Fitting a small binder to a MaoC-like domain

How can one small protein satisfy both a strand edge, which needs backbone hydrogen bonds, and a greasy helical surface bordered by charged side chains? That is the problem posed by this site on a MaoC-like domain-containing protein from Alphaproteobacteria. None of these binders has been made or assayed, so every structure and every effect on binding is a prediction.

The target sequence is: MDASAKGRVMKANDVLNSWAFGPIDANAMRVLAEVLNDPNPIHLDASAVRAAGLGERVINQGPANLAYVLNMLEGNGLEIRALEATFTGNVRAGDVVEASGAVTSVEGDHAQCKFSLTLDDGVKAIIGAAVCAPTPDGAP

The starting binder, an 83-residue strand followed by four helices, is: GGRKVKLTDEELKKIRKEVKEESEDNNDDVKKFFKKLEKEIEKLAKEDDDDNKQAVKQLKEMFEALKSPAFKILFYFLRRAKI

A model of the two together, with the target as the first chain:
């Protein structure tokens, strides 16, 4: 029986639908820094990024980068039950990113998933894993 | 290495409860976040600047994604971690 209209039937090695975002806009980053109350100048000021030896372009906020991954999971009809992520690189103004993932195993109605957030040049900004369950039928 | 984030089922259950409590006081952090974000989007839109048009579009796309239950959970977790 396949009841996967909203609750996706998950199988090991299923590739999740990816989600892309960008090019990251520096003015949008400024607004997000204000909303997050994150005064770190590396998000706002290219001179601060250069002075810190972190490159030439302002660096996107970590919470925003992780949100892209969460969007990908939710767009696949998955509800997160546990999450572990490592920030392995920076996303900067001008970058395009893609959140992607796959089911690594299934036990009952829970799927173990791996995921990454990847820049156009193949550099990974986030890697991690999540335990997910299908969003229940009737949920939006 | 890099910075690591770990959310357990127990933490997620607590955060979901906090996010879902509409009878919770002002539901301050989530309500303030979205209200502030919406206000800042409106400010940029009024400034009649071509550079702002791309920022407004991108923020609106993020705003719709950020309404998701998953991001609300993450937002609470990251704010509790004292970013």
């Amino acid at each position: 029986m396949d009841a996967s209209a909203k609750g996706r039937v998950m199988k090991a090695n299923d590739v999740l639908n990816s989600w892309a975002f960008g090019p990251i806009d520096a003015n949008a980053m400024r607004v997000l820094a204000e909303v997050l109350n994150d005064p770190n100048p590396i998000h706002l000021d290219a001179s601060a990024v250069r002075a810190a030896g972190l490159g030439e372009r302002v660096i996107n906020q970590g919470p925003a980068n992780l949100a892209y991954v969460l969007n990908m999971l939710e767009g696949n009809g998955l509800e997160i039950r546990a999450l572990e992520a490592t920030f392995t690189g920076n996303v900067r103004a001008g970058d395009v990113v893609e959140a992607s993932g796959a089911v690594t195993s299934v036990e009952g109605d829970h799927a173990q998933c791996k995921f990454s957030l990847t820049l156009d040049d193949g550099v990974k900004a986030i890697i991690g894993a999540a335990v997910c369950a299908p969003t229940p039928d009737g949920a939006p | 290495g890099g910075r690591k984030v770990k959310l357990t089922d127990e933490e997620l259950k607590k955060i979901r409860k906090e996010v879902k409590e509409e009878s919770e006081d002002n539901n301050d952090d989530v309500k303030k976040f979205f209200k502030k974000l919406e206000k800042e989007i409106e400010k940029l839109a009024k400034e009649d600047d071509d550079d702002n048009k791309q920022a407004v579009k991108q923020l609106k796309e993020m705003f719709e994604a950020l309404k998701s239950p998953a991001f609300k959970i993450l937002f609470y977790f990251l704010r509790r971690a004292k970013i």

Each step makes several replacements in the running best, initially the starting binder, and is judged against it. Replacements and positions always refer to the binder; residues written like F21 are the target's unless marked otherwise.

Step 1 makes two replacements, R to V at position 16 and E to A at 40. The arginine forms a salt bridge with E79 and a hydrogen bond to the I80 backbone, while the glutamate rests on V31 near the like-charged E34. The pair is predicted to be neutral and is set aside. Valine makes no lasting contact, and alanine only grazes V31 and V35. Relief of charge repulsion may offset the lost bonds.

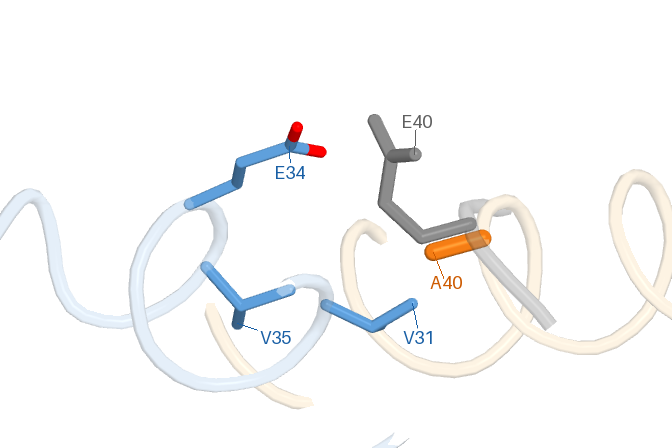
E to A at position 40 beside target V31, E34 and V35, with the old side chain gray, the new one orange and the target's residues blue. These views use one predicted model apiece and draw its polar contacts as dashes; the text counts only contacts that most of the models share.

Step 2 changes R to V at position 3, D to E at 9, K to D at 67 and K to L at 82. Positions 3 and 9 pair through their backbones with F87 and R81, and the two loop lysines have no stable partner. The set is predicted to be beneficial and becomes the running best. Both backbone bonds survive, the longer glutamate lies against R81, and positions 62, 63 and 77 gain contacts with A64, L32 and L66. Valine's preference for strands may help, though no single replacement can be credited.

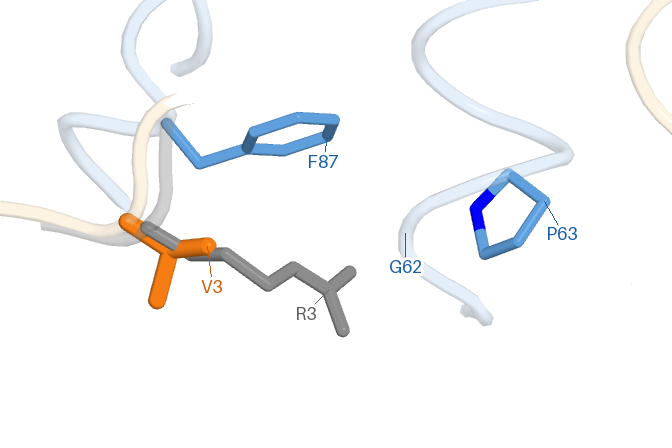
R to V at position 3, with target G62, P63 and F87.

Step 3 brings L to Q at position 37, Q to L at 58 and E to V at 61. The leucine touches V35, the glutamate touches F21, and the glutamine lies on F21, I24 and D25 while hydrogen bonding to the P23 and D25 backbone. These changes are predicted to destabilize the complex severely, and no reliable binding mode emerges. One plausible cause is that leucine cannot supply the glutamine's side-chain hydrogen bonds.

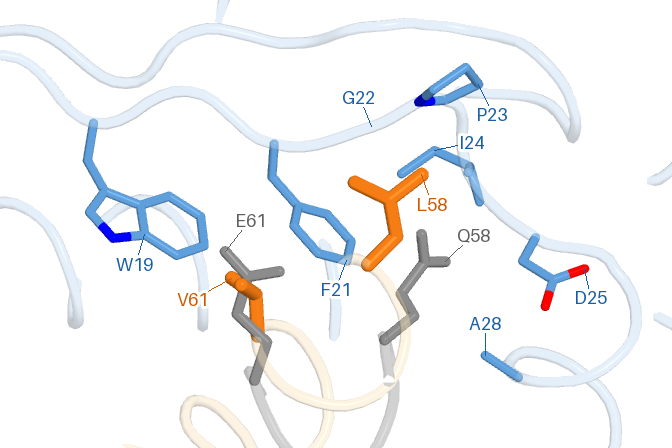
Q to L at position 58 and E to V at 61, near target F21, P23 and D25.

Step 4 combines F to L at position 33, E to I at 40, Q to K at 58 and L to F at 82. The phenylalanine meets V35, the glutamate sits against E34, the glutamine holds the P23 to D25 loop, and the leucine is free of the target. The result is predicted to be strongly deleterious, with no trustworthy placement of the binder. Losing the amide at 58 is again a suspect, since lysine can donate hydrogen bonds but cannot accept them.

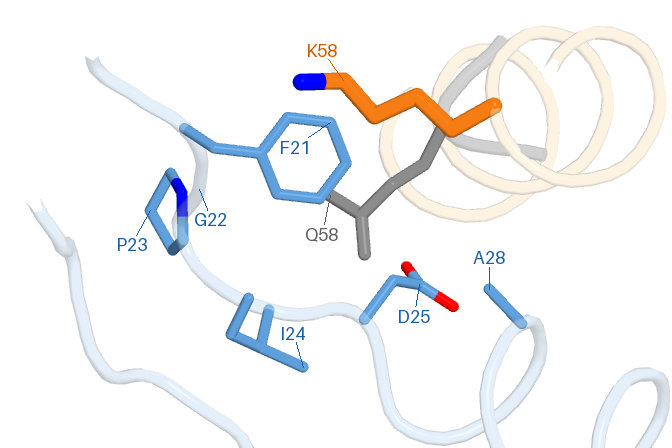
Q to K at position 58, overlaid on the earlier pose beside target F21, P23 and D25.

Step 5 tries V to P at position 5, K to V at 6 and L to Y at 59. The valine pairs with the A85 backbone and touches F87, the lysine brushes L83 and E84, and the leucine sits on A28 and V31. Together they are predicted to destabilize the complex greatly, leaving its arrangement uncertain. Proline lacks the backbone NH used in strand pairing, and tyrosine may be too large for the leucine's place.

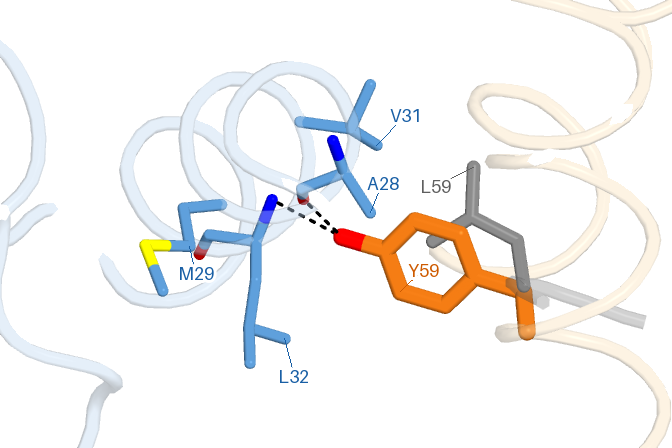
L to Y at position 59, with target A28, V31 and L32.

In step 6 the replacements are F to W at position 33, L to I at 59, P to K at 69 and L to W at 78. The old residues touch, respectively, V35, the A28 and V31 pair, E74, and L36. This variant is predicted to be deleterious. The tryptophans and isoleucine keep their partners, and position 78 also reaches P63, but the lysine leaves E74 and position 36 loses its salt bridge to E34. The extra bulk may shift the helices enough to weaken these contacts.

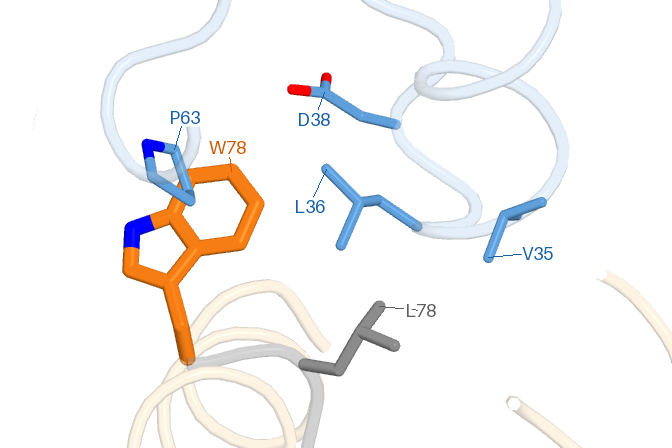
L to W at position 78, near target L36 and P63.

Step 7 changes L to M at position 37, which touches V35; M to V at 62, which lies on F21, A64 and Y68; and F to W at 77, which meets P63 and L66. The effect is predicted to be neutral, so the running best stands. Methionine keeps V35, valine keeps only F21, and tryptophan loses steady contact. The contacts do not explain why these losses cost so little.

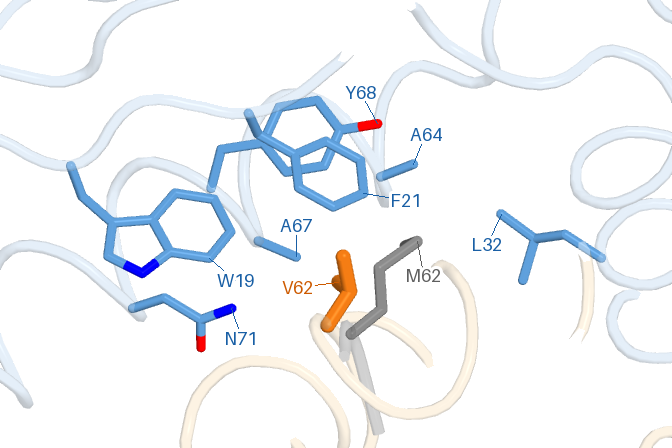
M to V at position 62, with target F21, A64 and Y68.

Step 8 introduces K to R at position 4, F to M at 33 and L to K at 74, whose original side chains touch T86, V35, and P63 with A67, respectively. It is predicted to be neutral and is not kept. Arginine adds a salt bridge to E84, methionine moves to L36, and lysine lies on L70 while bonding to N71 and E74. The polar gains may simply balance the leucine's lost packing.

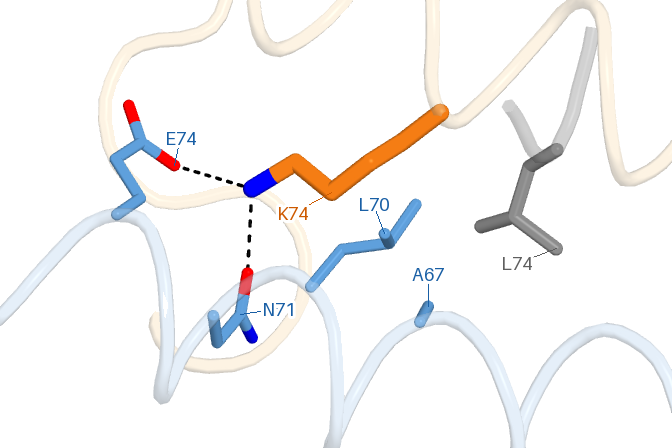
L to K at position 74, with the old binder overlaid on the new pose near target L70, N71 and E74.

Step 9 pairs R to K at position 16 with A to N at 55. The arginine engages E79 and the I80 backbone, and the alanine sits against N27 and A28. The pair is predicted to be strongly deleterious, and no dependable pose is found. Since losing the arginine was tolerated in step 1, crowding by asparagine at a close helix contact seems the likelier cause.

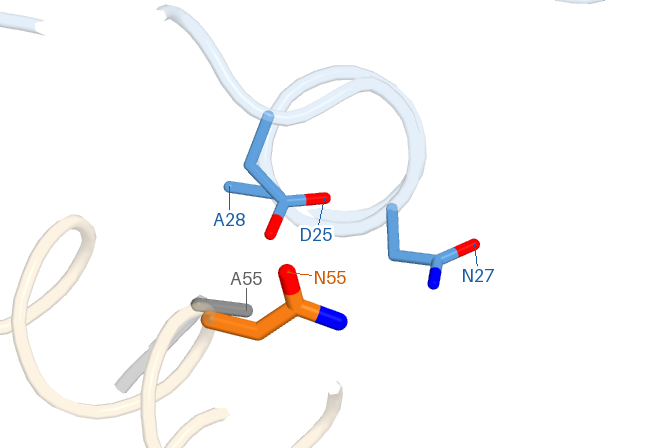
A to N at position 55, with target D25, N27 and A28.

Step 10 makes G to T at position 1, M to Q at 62 and F to I at 63. The glycine skims the target's strand around F87, the methionine covers F21, A64 and Y68, and the phenylalanine touches L32. The prediction is that they destabilize the complex. Threonine hardly engages, glutamine keeps only F21, and isoleucine loses L32. Valine at 62 gave up the same contacts without net harm, so glutamine's polarity or the missing ring may matter more.

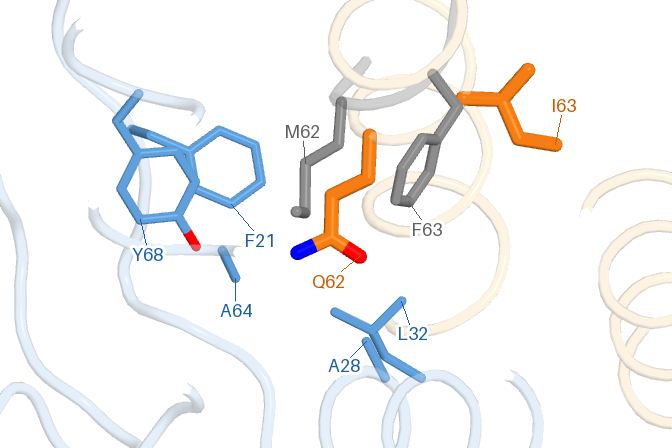
M to Q at position 62 and F to I at 63, near target F21, L32, A64 and Y68.

Step 11 changes E to R at position 9, which lies on R81 and bonds to its backbone, and L to M at 59, which sits on A28 and V31. Predicted to be neutral, the pair is left behind. Arginine trades R81 for a hydrogen bond to H110, and methionine keeps both partners, suggesting that a flexible aliphatic chain can stand in for leucine here.

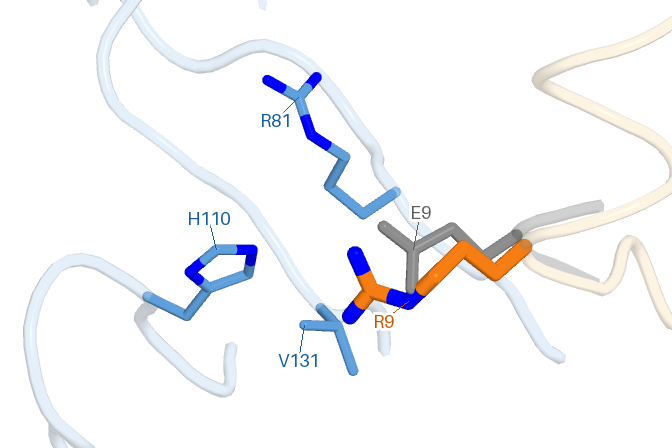
E to R at position 9, with target R81 and H110.

Step 12 applies K to Y at position 36, L to H at 37 and L to F at 74. The lysine forms a salt bridge and a hydrogen bond with E34 and touches V35; the leucines meet V35 and the P63 and A67 patch, respectively. The combination is predicted to be deleterious. Tyrosine finds no steady partner, histidine shifts to E34, and phenylalanine shifts to L66 and L70. The grip on the helix carrying E34 probably loosens, as positions 44 and 55 also lose contacts there.

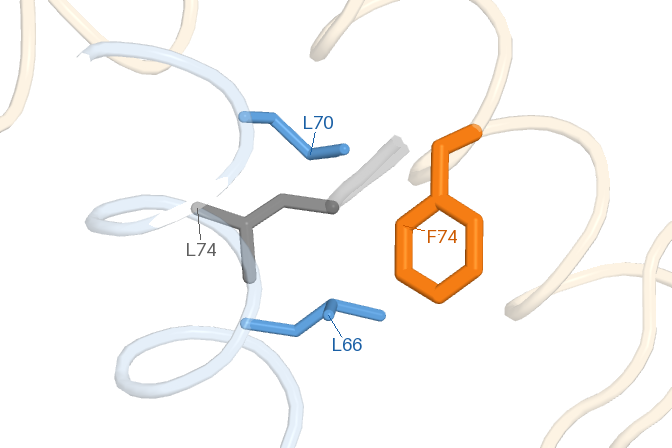
L to F at position 74, with the old binder overlaid on the new pose near target L66 and L70.

Step 13 comprises V to D at position 3, L to I at 7, E to V at 61 and M to R at 62. The first two pair with the F87 and L83 backbone, the others touch F21, and the methionine also reaches A64 and Y68. These replacements are predicted to destabilize the complex. Strand pairing and the F21 contacts persist, and arginine hydrogen bonds to Y68, but the contacts with A64 and, from position 63, L32 disappear. A charge may sit poorly in this nonpolar patch.

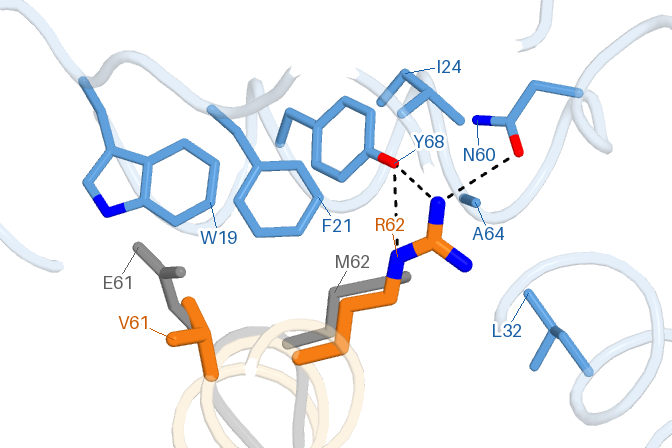
M to R at position 62 and E to V at 61, near target F21, A64 and Y68.

Step 14 changes E to K at position 61, A to P at 65 and L to K at 66. Only the glutamate has a steady partner, F21. The trio is predicted to stabilize the complex and is carried forward as the running best. The lysine at 61 stretches across W19 and F21 and hydrogen bonds to the A20 backbone, a sensible use of a long chain with a polar tip. The other two still make no lasting contact, though they may help by shaping their loop.

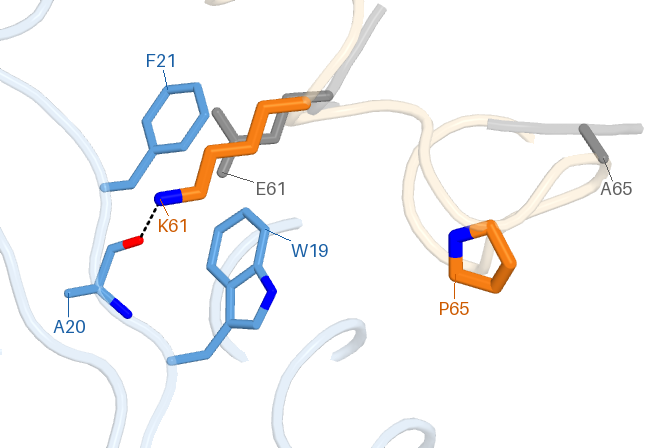
E to K at position 61 and A to P at 65, with target W19, A20 and F21.

Step 15 makes K to L at position 36, E to M at 40, L to F at 59 and M to K at 62. The lysine bonds to E34, the glutamate touches V31 and E34, the leucine covers A28, V31 and L32, and the methionine lies among F21, L32, A64 and Y68. The predicted effect is severely deleterious, with no credible docking. A ring at 59 and a charge at 62 both echo earlier setbacks, and either could disrupt the central packing.

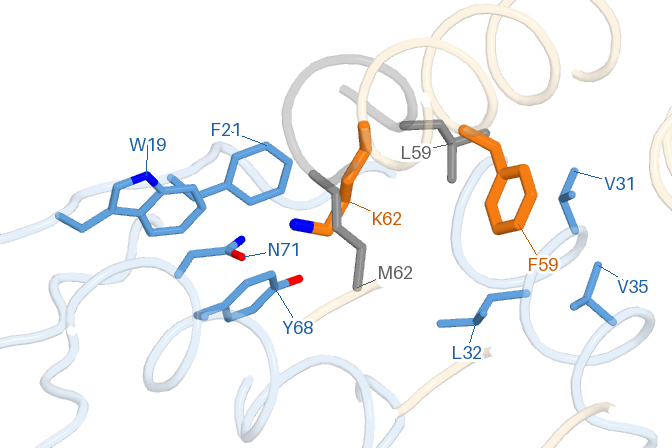
M to K at position 62 and L to F at 59, near target F21, V31, L32 and Y68.

Step 16 takes K to L at position 36 again, now with L to H at 74. The lysine holds E34 and touches V35, and the old leucine lies on L36 and P63. This pair is predicted to destabilize the complex. The new leucine keeps only V35, histidine moves to L70 and hydrogen bonds to E74, and position 69 loses its contacts. As in step 12, losing the bonds to E34 is a likely cost, although position 74 changes both times.

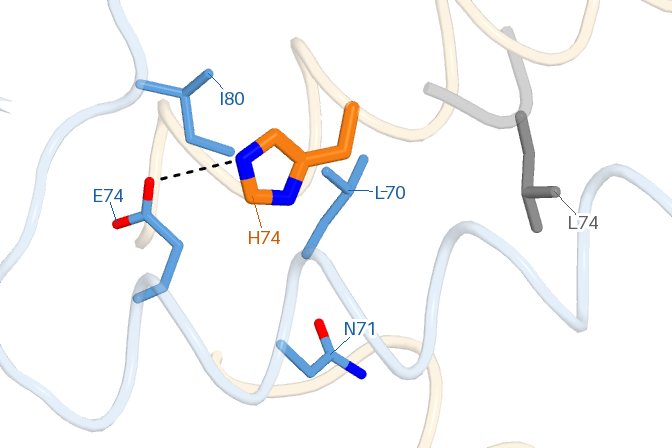
L to H at position 74, with the old binder overlaid on the new pose near target L70, N71 and E74.

Step 17 joins L to I at position 7 with A to R at 70. The leucine touches L83 and pairs with its backbone, and the alanine makes a backbone hydrogen bond to N71. The two are predicted to be beneficial, giving a new running best. Isoleucine preserves the L83 contacts, while arginine lies along L70, hydrogen bonds to N71 and forms a salt bridge with E74. Arginine's reach to this acidic rim looks like the main gain, though it is never tried alone.

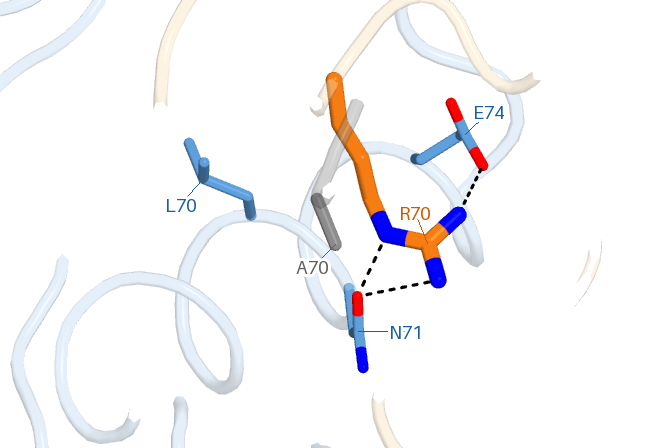
A to R at position 70, with the old binder overlaid on the new pose near target L70, N71 and E74.

Step 18 changes K to T at position 4, which grazes A85 and T86, and R to F at 79, which has no steady partner. The outcome is predicted to be strongly deleterious. Threonine touches E84 and hydrogen bonds to T86, and phenylalanine stays unengaged. Position 9 loses a salt bridge to R81, and positions 5 and 70 lose some packing, but these shifts hardly explain so large an effect.

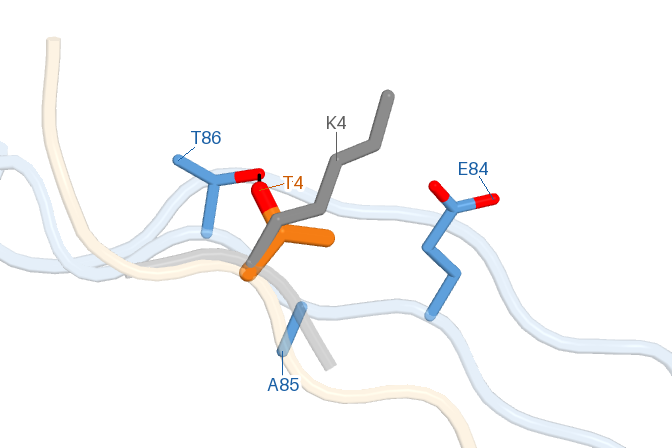
K to T at position 4, with target E84, A85 and T86.

Step 19 makes R to W at position 16, F to M at 63 and I to T at 83. The arginine bonds to E79 and I80, the phenylalanine touches L32, and the isoleucine rests on P63 and F87. The set is predicted to be deleterious. Tryptophan and methionine make no lasting contact, and threonine keeps only P63. Position 33 also leaves L32, so thinner hydrophobic packing is a reasonable explanation.

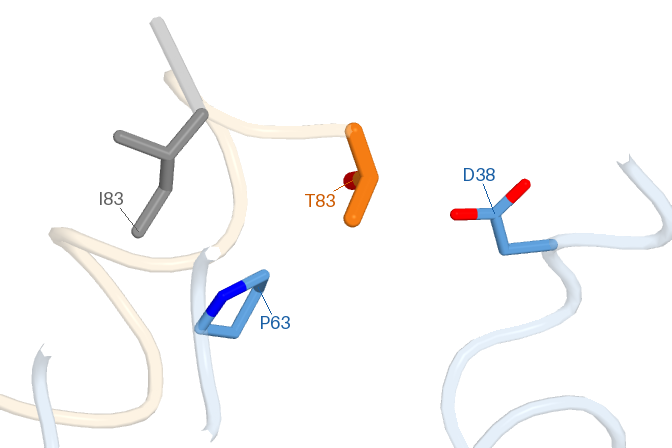
I to T at position 83, with the old binder overlaid on the new pose near target D38 and P63.

The best design overall is that of step 17, which also carries the replacements from steps 2 and 14. Its interface is modelled with confidence, and it is predicted to be far more favorable than the start.

Its sequence is: GGVKVKITEEELKKIRKEVKEESEDNNDDVKKFFKKLEKEIEKLAKEDDDDNKQAVKQLKKMFEPKDSPRFKILFYFLRRALI

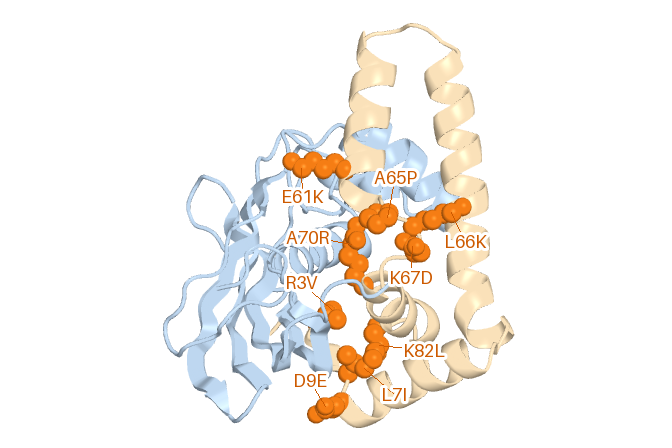
The whole final complex, with the target pale blue, the binder pale orange and side chains that differ from the start as orange spheres.

The predictions favor a binder that pairs its backbone with the target's edge from R81 to F87, using positions 3, 5, 7 and 9, with strand-friendly valine or isoleucine at the first three and no proline at 5. At the center they favor the binder's small A55, an amide at 58 for the P23 and D25 backbone, leucine or methionine at 59, an uncharged hydrophobic residue at 62 against F21, and phenylalanine at 63 against L32. Nonpolar side chains at 33 and 37 cover V35, and those at 74, 78 and 83 cover P63.

Around the rim, they favor long basic side chains: the binder's K36 for target E34, K61 for W19 to F21, and R70 for N71 and E74. They argue against bulk at 55, rings at 59, polar or charged residues at 62, and giving up the binder's K36, Q58 or F63. Because every step changes several residues, each of these preferences remains an inference.